# Designing an antibody Fv against lactoylglutathione lyase

The target was a bacterial lactoylglutathione lyase, an enzyme of the family that detoxifies methylglyoxal.

Target sequence: MNTQVSVSIDVENLEQAVVFYTNALGCKHKVKYTKQWEVITLGELDIHIQEKKVGTTAAGTEVRHYDRHWTPVHLDFGVTDVRQACDIVEKYGGRIESQSFSDGADIAVCADPFGNGFCLIRE

Starting Fv: VH: EVQLQQSGAELVRPGSSVKISCKGSGYTSNNYLMNWVKQRPGQGLEWIGQIVIDDGGDNYNGKFKGKATLTADKSSSTAYMQLSSLTSEDSAVYFCASGSPFNLDALAFWGQGTSVTVSS VL: DIVLTQSPASLTVSLGQRATISCRASESLDSGGYSYLHWYQQKPGQPPKLLIYRTSELESGIPARFSGSGSRTDFTLTINPVEADDVATYYCQQRVDMNPTFGGGTKLEIK

Predicted starting complex, target first:
Amino acid sequence: MNTQVSVSIDVENLEQAVVFYTNALGCKHKVKYTKQWEVITLGELDIHIQEKKVGTTAAGTEVRHYDRHWTPVHLDFGVTDVRQACDIVEKYGGRIESQSFSDGADIAVCADPFGNGFCLIRE
Amino acid sequence: EVQLQQSGAELVRPGSSVKISCKGSGYTSNNYLMNWVKQRPGQGLEWIGQIVIDDGGDNYNGKFKGKATLTADKSSSTAYMQLSSLTSEDSAVYFCASGSPFNLDALAFWGQGTSVTVSS
Amino acid sequence: DIVLTQSPASLTVSLGQRATISCRASESLDSGGYSYLHWYQQKPGQPPKLLIYRTSELESGIPARFSGSGSRTDFTLTINPVEADDVATYYCQQRVDMNPTFGGGTKLEIK
Repeated sequence: MNTQVSVSIDVENLEQAVVFYTNALGCKHKVKYTKQWEVITLGELDIHIQEKKVGTTAAGTEVRHYDRHWTPVHLDFGVTDVRQACDIVEKYGGRIESQSFSDGADIAVCADPFGNGFCLIRE
Repeated sequence: EVQLQQSGAELVRPGSSVKISCKGSGYTSNNYLMNWVKQRPGQGLEWIGQIVIDDGGDNYNGKFKGKATLTADKSSSTAYMQLSSLTSEDSAVYFCASGSPFNLDALAFWGQGTSVTVSS
Repeated sequence: DIVLTQSPASLTVSLGQRATISCRASESLDSGGYSYLHWYQQKPGQPPKLLIYRTSELESGIPARFSGSGSRTDFTLTINPVEADDVATYYCQQRVDMNPTFGGGTKLEIK
């Protein structure tokens, strides 16, 4: 079985999202399909950024909103300097919700500008 | 397996409009791009535009803005293209085409084509 | 718009020989570590059929005698060995941006 994986991130504004993920988290442009659909990459992982309006149907009866929310799944971004990465995340409109700096175990819990949670973890 | 089924051939008068359809089956969701391609008799391929079935987001070749209008009905997984103000230059075979879920930039699936003939 | 220039416009080869078709782009087709140039085969009365995507990736069900190479602006489709079933017109197509374009086509004939 040759299973493949990619990530889809719904956002309220495509341009702002691409700026955030490329400048704050080091993703690279791959291809743009429409004014509302762009693919970026981090290493071999494809990340589909899709602009979807507030109130549109996401899954079943669920509707999209971009307030900060928790989901049972999130991305972890490995970085060499968690403190520096936190500063850059905030510079580009992300939010640092908590951080822990202990001997050998730096981590920050973050949100992107569209309420999607992620973590920064020291490599 | 993905299959694209287009509506039948059209014989139409100059100055009128025509609307042709492309019904997709075998997709797991409506979050995909349907492309439209023109081919005049004995000529090459010309991309017209594309539409996302789920939300109607579209993008056109500038040459076809005002000529072609793309719509979609996500409940039936059907894309539509309307051609307006028809002239003999619009006589062609029109294809719908789409990519696979992990390769949206290449056109892996094609409809059978719809012939549009504009004659007086 | 990115212009794709195919050469030759037509090509006649003997069965069992190598056919080489060129596609040259007016701008680089490279992005994100890939070159976004695709090849299609079209027989009369049929829709185009995808052969190769992203320069060199063979589409499922396409024989290994088809291959592609190139980068940036210069790309090649190779058919080796040519078989009778390969009589068709071949098109390159780019989708490095939101406005895909096709090359003008190359007609392949046998003998």

The site combined strand residues, notably the K28–T34 stretch and W37, with loop residues such as Q4–S6, Q36 and K52. Binder residues carry H: or L: for the heavy or light chain, and target residues have no prefix. Numbering is sequential along each chain rather than by an antibody scheme.

All structures and binding outcomes here were predicted by computer, never measured. Each round modified the incumbent, the best design so far.

## Round 1: L:R54Y + L:R95K + L:M98I

L:R54 sat near the like-charged K30. In CDR-L3, L:R95 packed against Y33 and hydrogen-bonded to its backbone, while L:M98 lay along K32–K35.

With these substitutions, predicted affinity decreased, and the starting design remained the incumbent. No reliable pose emerged. Any relief of charge repulsion may have been outweighed by disturbing CDR-L3.

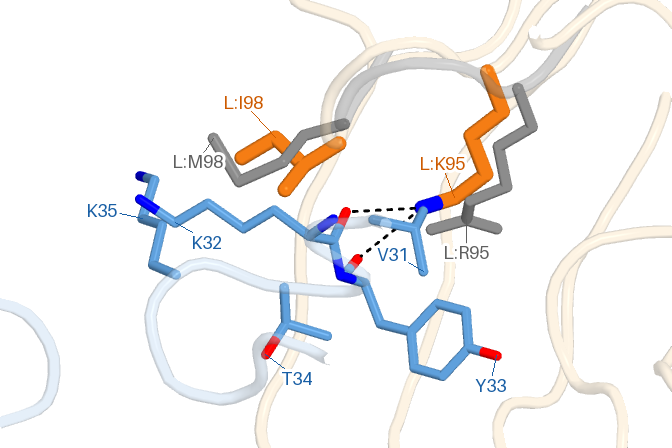
L:M98I and L:R95K beside V31–K35, with old side chains gray, new ones orange and target residues blue. Here and below, any dashes link polar atoms that lie close in one sampled model; the discussion ignores those that don't recur across predictions.

## Round 2: H:N31S + H:L33F + H:D54E + L:S31P

H:N31 touched W37 and hydrogen-bonded to Q50, H:L33 packed against Y33 and W37, and H:D54 formed a salt bridge with K52. L:S31 hydrogen-bonded to the K30 backbone.

The set rendered the binder less potent in the prediction and was dropped. The complex could not be modelled confidently. Proline cannot donate a hydrogen bond and phenylalanine needs extra room, but neither could be singled out.

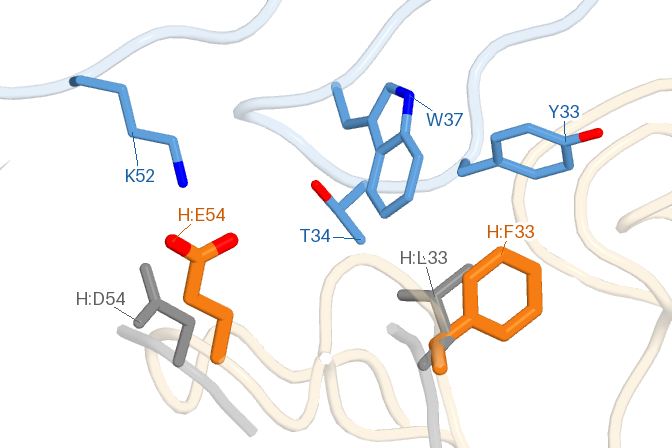
H:L33F and H:D54E with Y33, T34, W37 and K52.

## Round 3: H:D55E + L:S31F + L:Y36W + L:M98H

H:D55 also paired with K52. L:S31 and L:Y36 contacted K30, and L:M98 covered K32–K35.

The incumbent was predicted to remain by far the better binder. The variant had no dependable pose; two bulkier aromatics around K30 may have crowded the site.

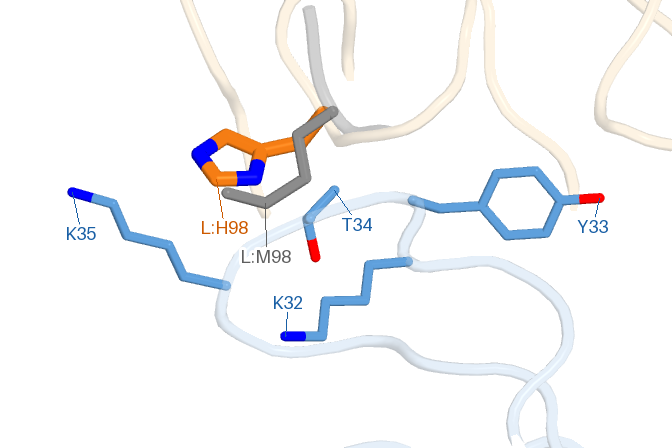
L:M98H beside K32–K35.

## Round 4: H:Y32M + H:F102H + H:L104S + L:R95Q

H:Y32 grazed W37. In CDR-H3, H:F102 rested on Q4–S6 and H:L104 on Y33 and W37. L:R95 engaged Y33.

These changes left computed affinity essentially unaltered and were not kept. H:M32 made no steady contact, and H:H102 only brushed S6 and Y33. H:S104 packed against Y33 with a backbone hydrogen bond, and L:Q95 retained the bond to Y33's backbone, though H:Q50 lost its own. New polar links, including H:D54 to R64 and H:D105 to Y33, perhaps offset the lost packing.

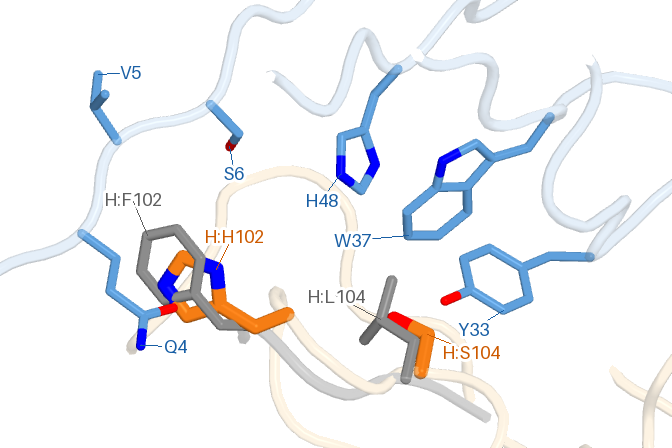
H:F102H and H:L104S with Q4–S6, Y33, W37 and H48.

## Round 5: H:L33V + H:F102L + L:Y36H

The original residues packed against three patches: H:L33 on Y33 and W37, H:F102 on Q4–S6, and L:Y36 on K30.

Per the model, the combination lowered affinity sharply, and it was discarded. No convincing pose remained. Shrinking three packing residues at once plausibly removed too much contact surface.

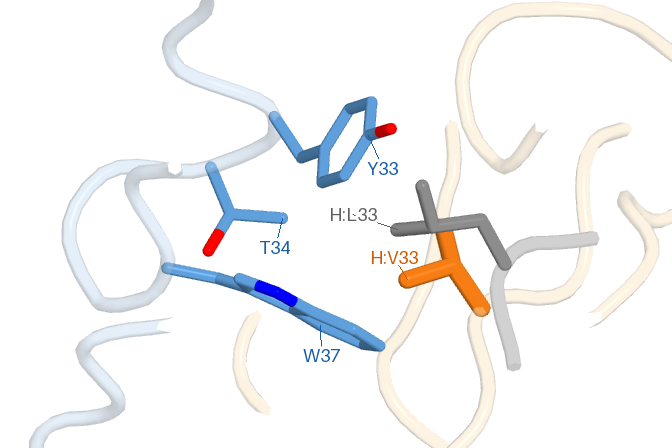
H:L33V with Y33, T34 and W37.

## Round 6: H:Y32G + L:S31E

H:Y32 made only glancing contact with W37, whereas L:S31 hydrogen-bonded to the K30 backbone.

Predicted binding stayed about level, so the incumbent stood. H:G32 had no stable contact, and L:E31 packed against H29. L:Y36 switched from packing on K30 to bonding with its backbone, possibly replacing the serine's contribution.

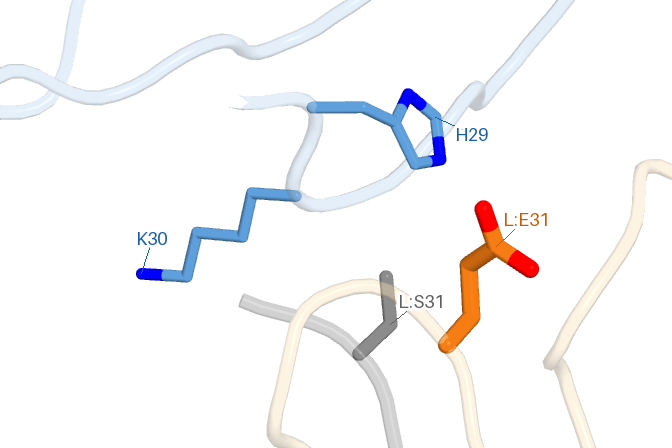
L:S31E beside H29 and K30.

## Round 7: L:Y34M + L:R54K

L:Y34, in CDR-L1, packed against K30, with the positive L:R54 close by.

With this pair, expected affinity fell, and neither substitution was retained. The pose was too uncertain to read. Lysine preserved the like charge, while methionine presumably replaced the ring's packing poorly and offered no opposite charge.

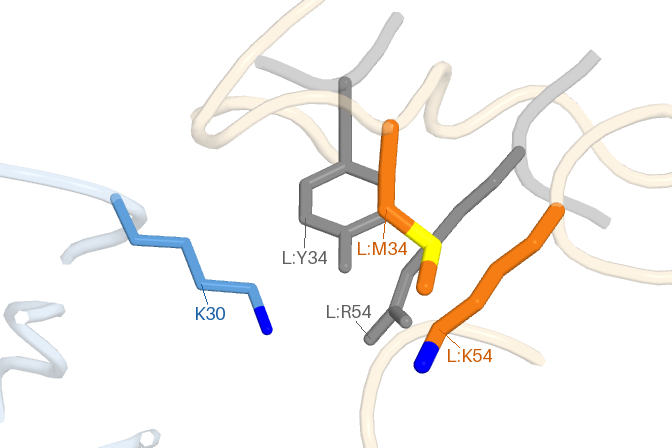
L:R54K and L:Y34M around K30.

## Round 8: H:L104P + L:Y36F

H:L104 lay against Y33 and W37, and L:Y36 against K30.

The pair made the binder more potent in the model, creating a new incumbent. H:P104 kept both aromatic contacts, L:F36 packed on V31 as well as K30, and H:D105 gained packing and a hydrogen bond with Y33. The H:N31 contact with W37 and the L:R95 hydrogen bond disappeared. Proline may have steadied CDR-H3, and losing the hydroxyl may have suited nonpolar V31; their contributions were not separated.

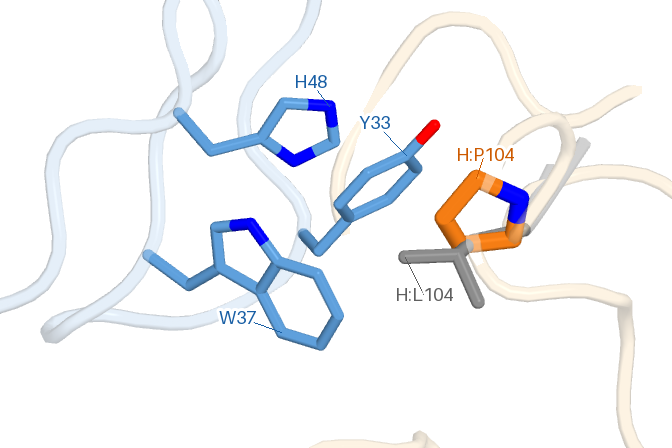
H:L104P with Y33, W37 and H48.

## Round 9: L:G32A + L:V96R

Both positions were peripheral: L:G32 skimmed H29 and K30, and L:V96 skimmed V31.

The variant was predicted to roughly match the incumbent, which stayed. L:A32 packed against K30, while L:R96 still hardly reached V31. One added methyl contact apparently mattered little.

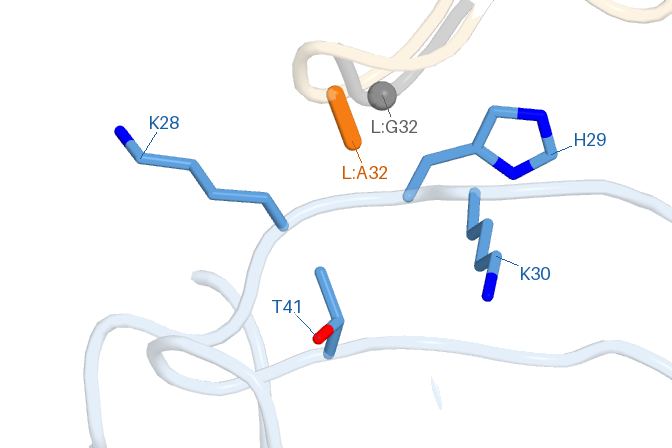
L:G32A with K28–K30 and T41.

## Round 10: H:L33V + H:N59Y + L:S31T

H:L33 now packed against Y33, H:N59 lightly touched Y33 and T34, and L:S31 bonded to the K30 backbone.

These substitutions decreased computed affinity and were set aside. H:V33 contacted W37 instead, H:Y59 met K35, and L:T31 kept the hydrogen bond. H:V52 moved from W37 to T34, and H:D55 lost its salt bridge to K52. This heavy-chain rearrangement probably cost more than new bonds from L:R54 and L:R95 to Y33 returned.

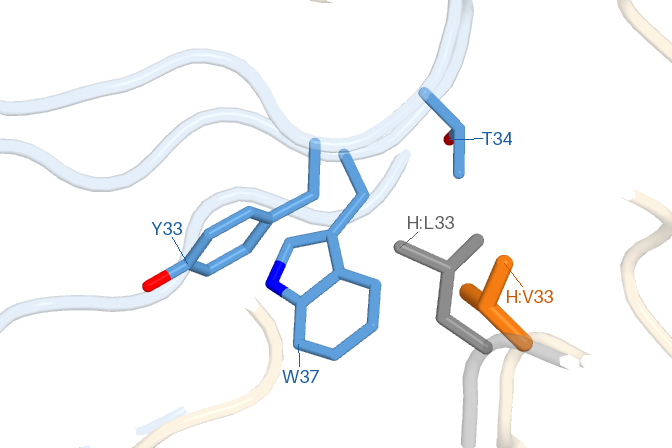
H:L33V against Y33, T34 and W37.

## Round 11: H:P101S + L:G32D + L:V96M

All three originals made marginal contacts: H:P101 with H48, L:G32 with H29 and K30, and L:V96 with V31.

Per the model, affinity dropped, so the incumbent held. L:D32 packed against K28 without a salt bridge, while H:S101 and L:M96 remained marginal. The contacts did not explain the decline, though removing proline might have loosened CDR-H3.

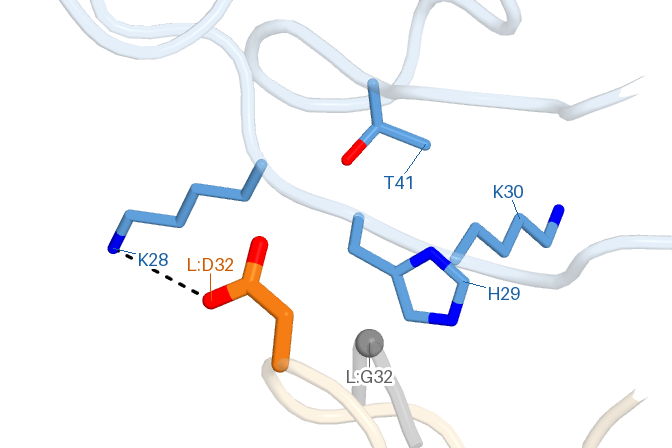
L:G32D with K28–K30 and T41.

## Round 12: H:D54N + H:F102Y + L:V96H

H:D54 paired with K52, H:F102 spanned Q4–S6, and L:V96 brushed V31.

Predicted binding went down steeply, and the set was rejected. H:N54 and L:H96 lacked steady contacts, and H:Y102 reached only Q4, although L:S31 gained a bond to the H29 backbone. Losing a salt bridge and hydrophobic packing together was the likely cause.

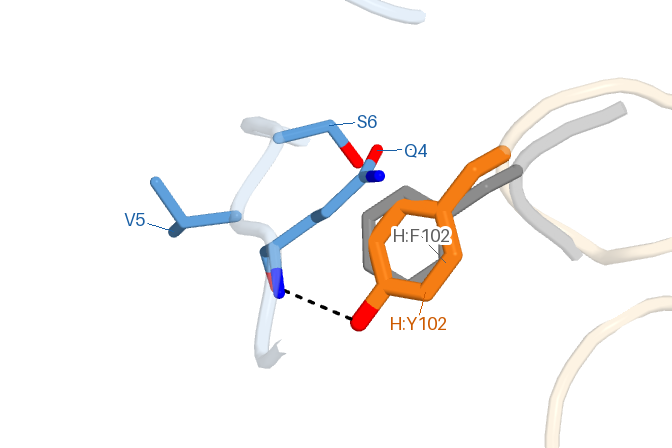
H:F102Y beside Q4–S6.

## Round 13: H:N30T + H:G57N + L:Y34D

H:N30 had no steady target contact, H:G57 grazed T34 and Q36, and L:Y34 packed against K30.

With these changes, predicted affinity increased, and the variant became the incumbent. H:T30 stayed uninvolved, H:N57 packed against and hydrogen-bonded to Q36, and L:D34 added a salt bridge to its K30 packing. H:N31 bonded to K52, L:S31 packed on K30 and L:R95 regained its Y33 backbone bond, while H:V52 lost W37. The new polar pairings probably helped, with aspartate supplying the charge that methionine had lacked in round 7.

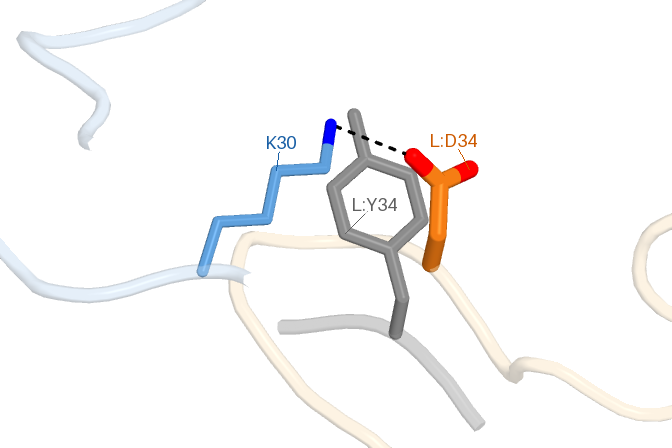
L:Y34D beside K30.

## Round 14: H:I53M + L:G32Q + L:T55A + L:V96I

H:I53 and L:T55 made no lasting target contact. L:G32 skimmed H29, K30 and T41, and L:V96 skimmed V31.

The set rendered the binder more potent by prediction and was kept. L:Q32 packed against both K28 and K30, whereas alanine and aspartate had each reached only one. That reach was a plausible, though unisolated, explanation: H:M53 and L:A55 stayed uninvolved, and L:I96 only brushed V31 and K32.

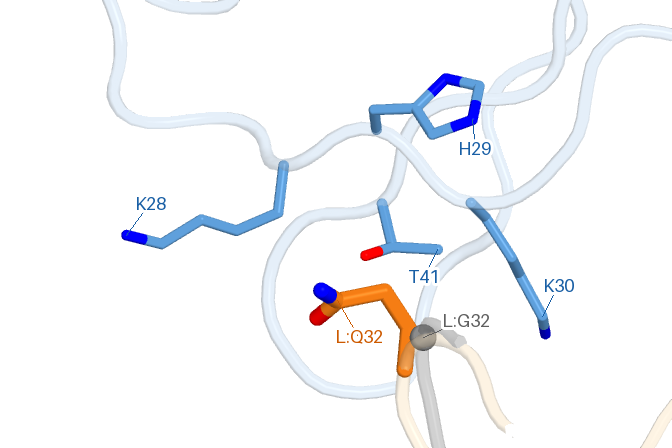
L:G32Q with K28–K30 and T41.

## The resulting design

The best design combined the substitutions of rounds 8, 13 and 14. It was predicted to bind far better than the starting Fv, with moderate confidence in the modelled interface.

Final Fv: VH: EVQLQQSGAELVRPGSSVKISCKGSGYTSTNYLMNWVKQRPGQGLEWIGQIVMDDGNDNYNGKFKGKATLTADKSSSTAYMQLSSLTSEDSAVYFCASGSPFNPDALAFWGQGTSVTVSS VL: DIVLTQSPASLTVSLGQRATISCRASESLDSQGDSFLHWYQQKPGQPPKLLIYRASELESGIPARFSGSGSRTDFTLTINPVEADDVATYYCQQRIDMNPTFGGGTKLEIK

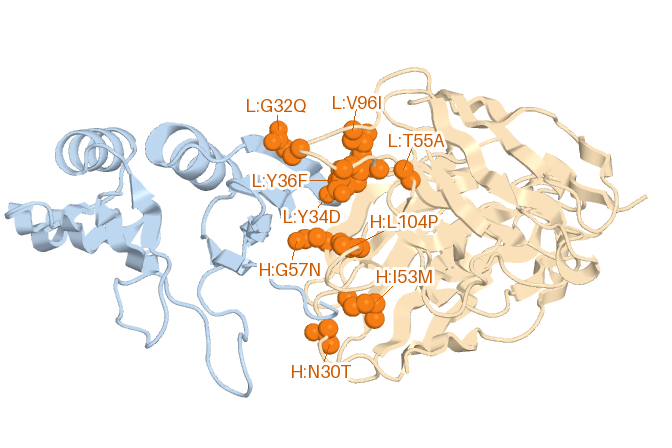
The final complex, with the target pale blue, the binder pale orange and side chains differing from the start as orange spheres.

## What this target wants

The predictions favored acidic partners for the target's lysines: aspartates at H:54 and H:55 for K52, and at L:34 for K30. They favored nonpolar packing from H:L33 and H:P104 at Y33 and W37, H:F102 at Q4–S6, L:F36 at K30 and V31, and L:M98 along K32–K35. Neutral amides suited the edges, with L:Q32 spanning K28 and K30, H:N57 meeting Q36, and H:N31 bonding to Q50 and K52. H:Q50, L:R95 and L:S31 bonded to the strand backbone, and H:D105 to Y33.

The predictions disfavored sets that altered the K52-binding aspartates, replaced H:L33 or L:M98, or put bulkier aromatics at L:31 and L:36. Because every round combined substitutions, these preferences remained inferences about individual positions.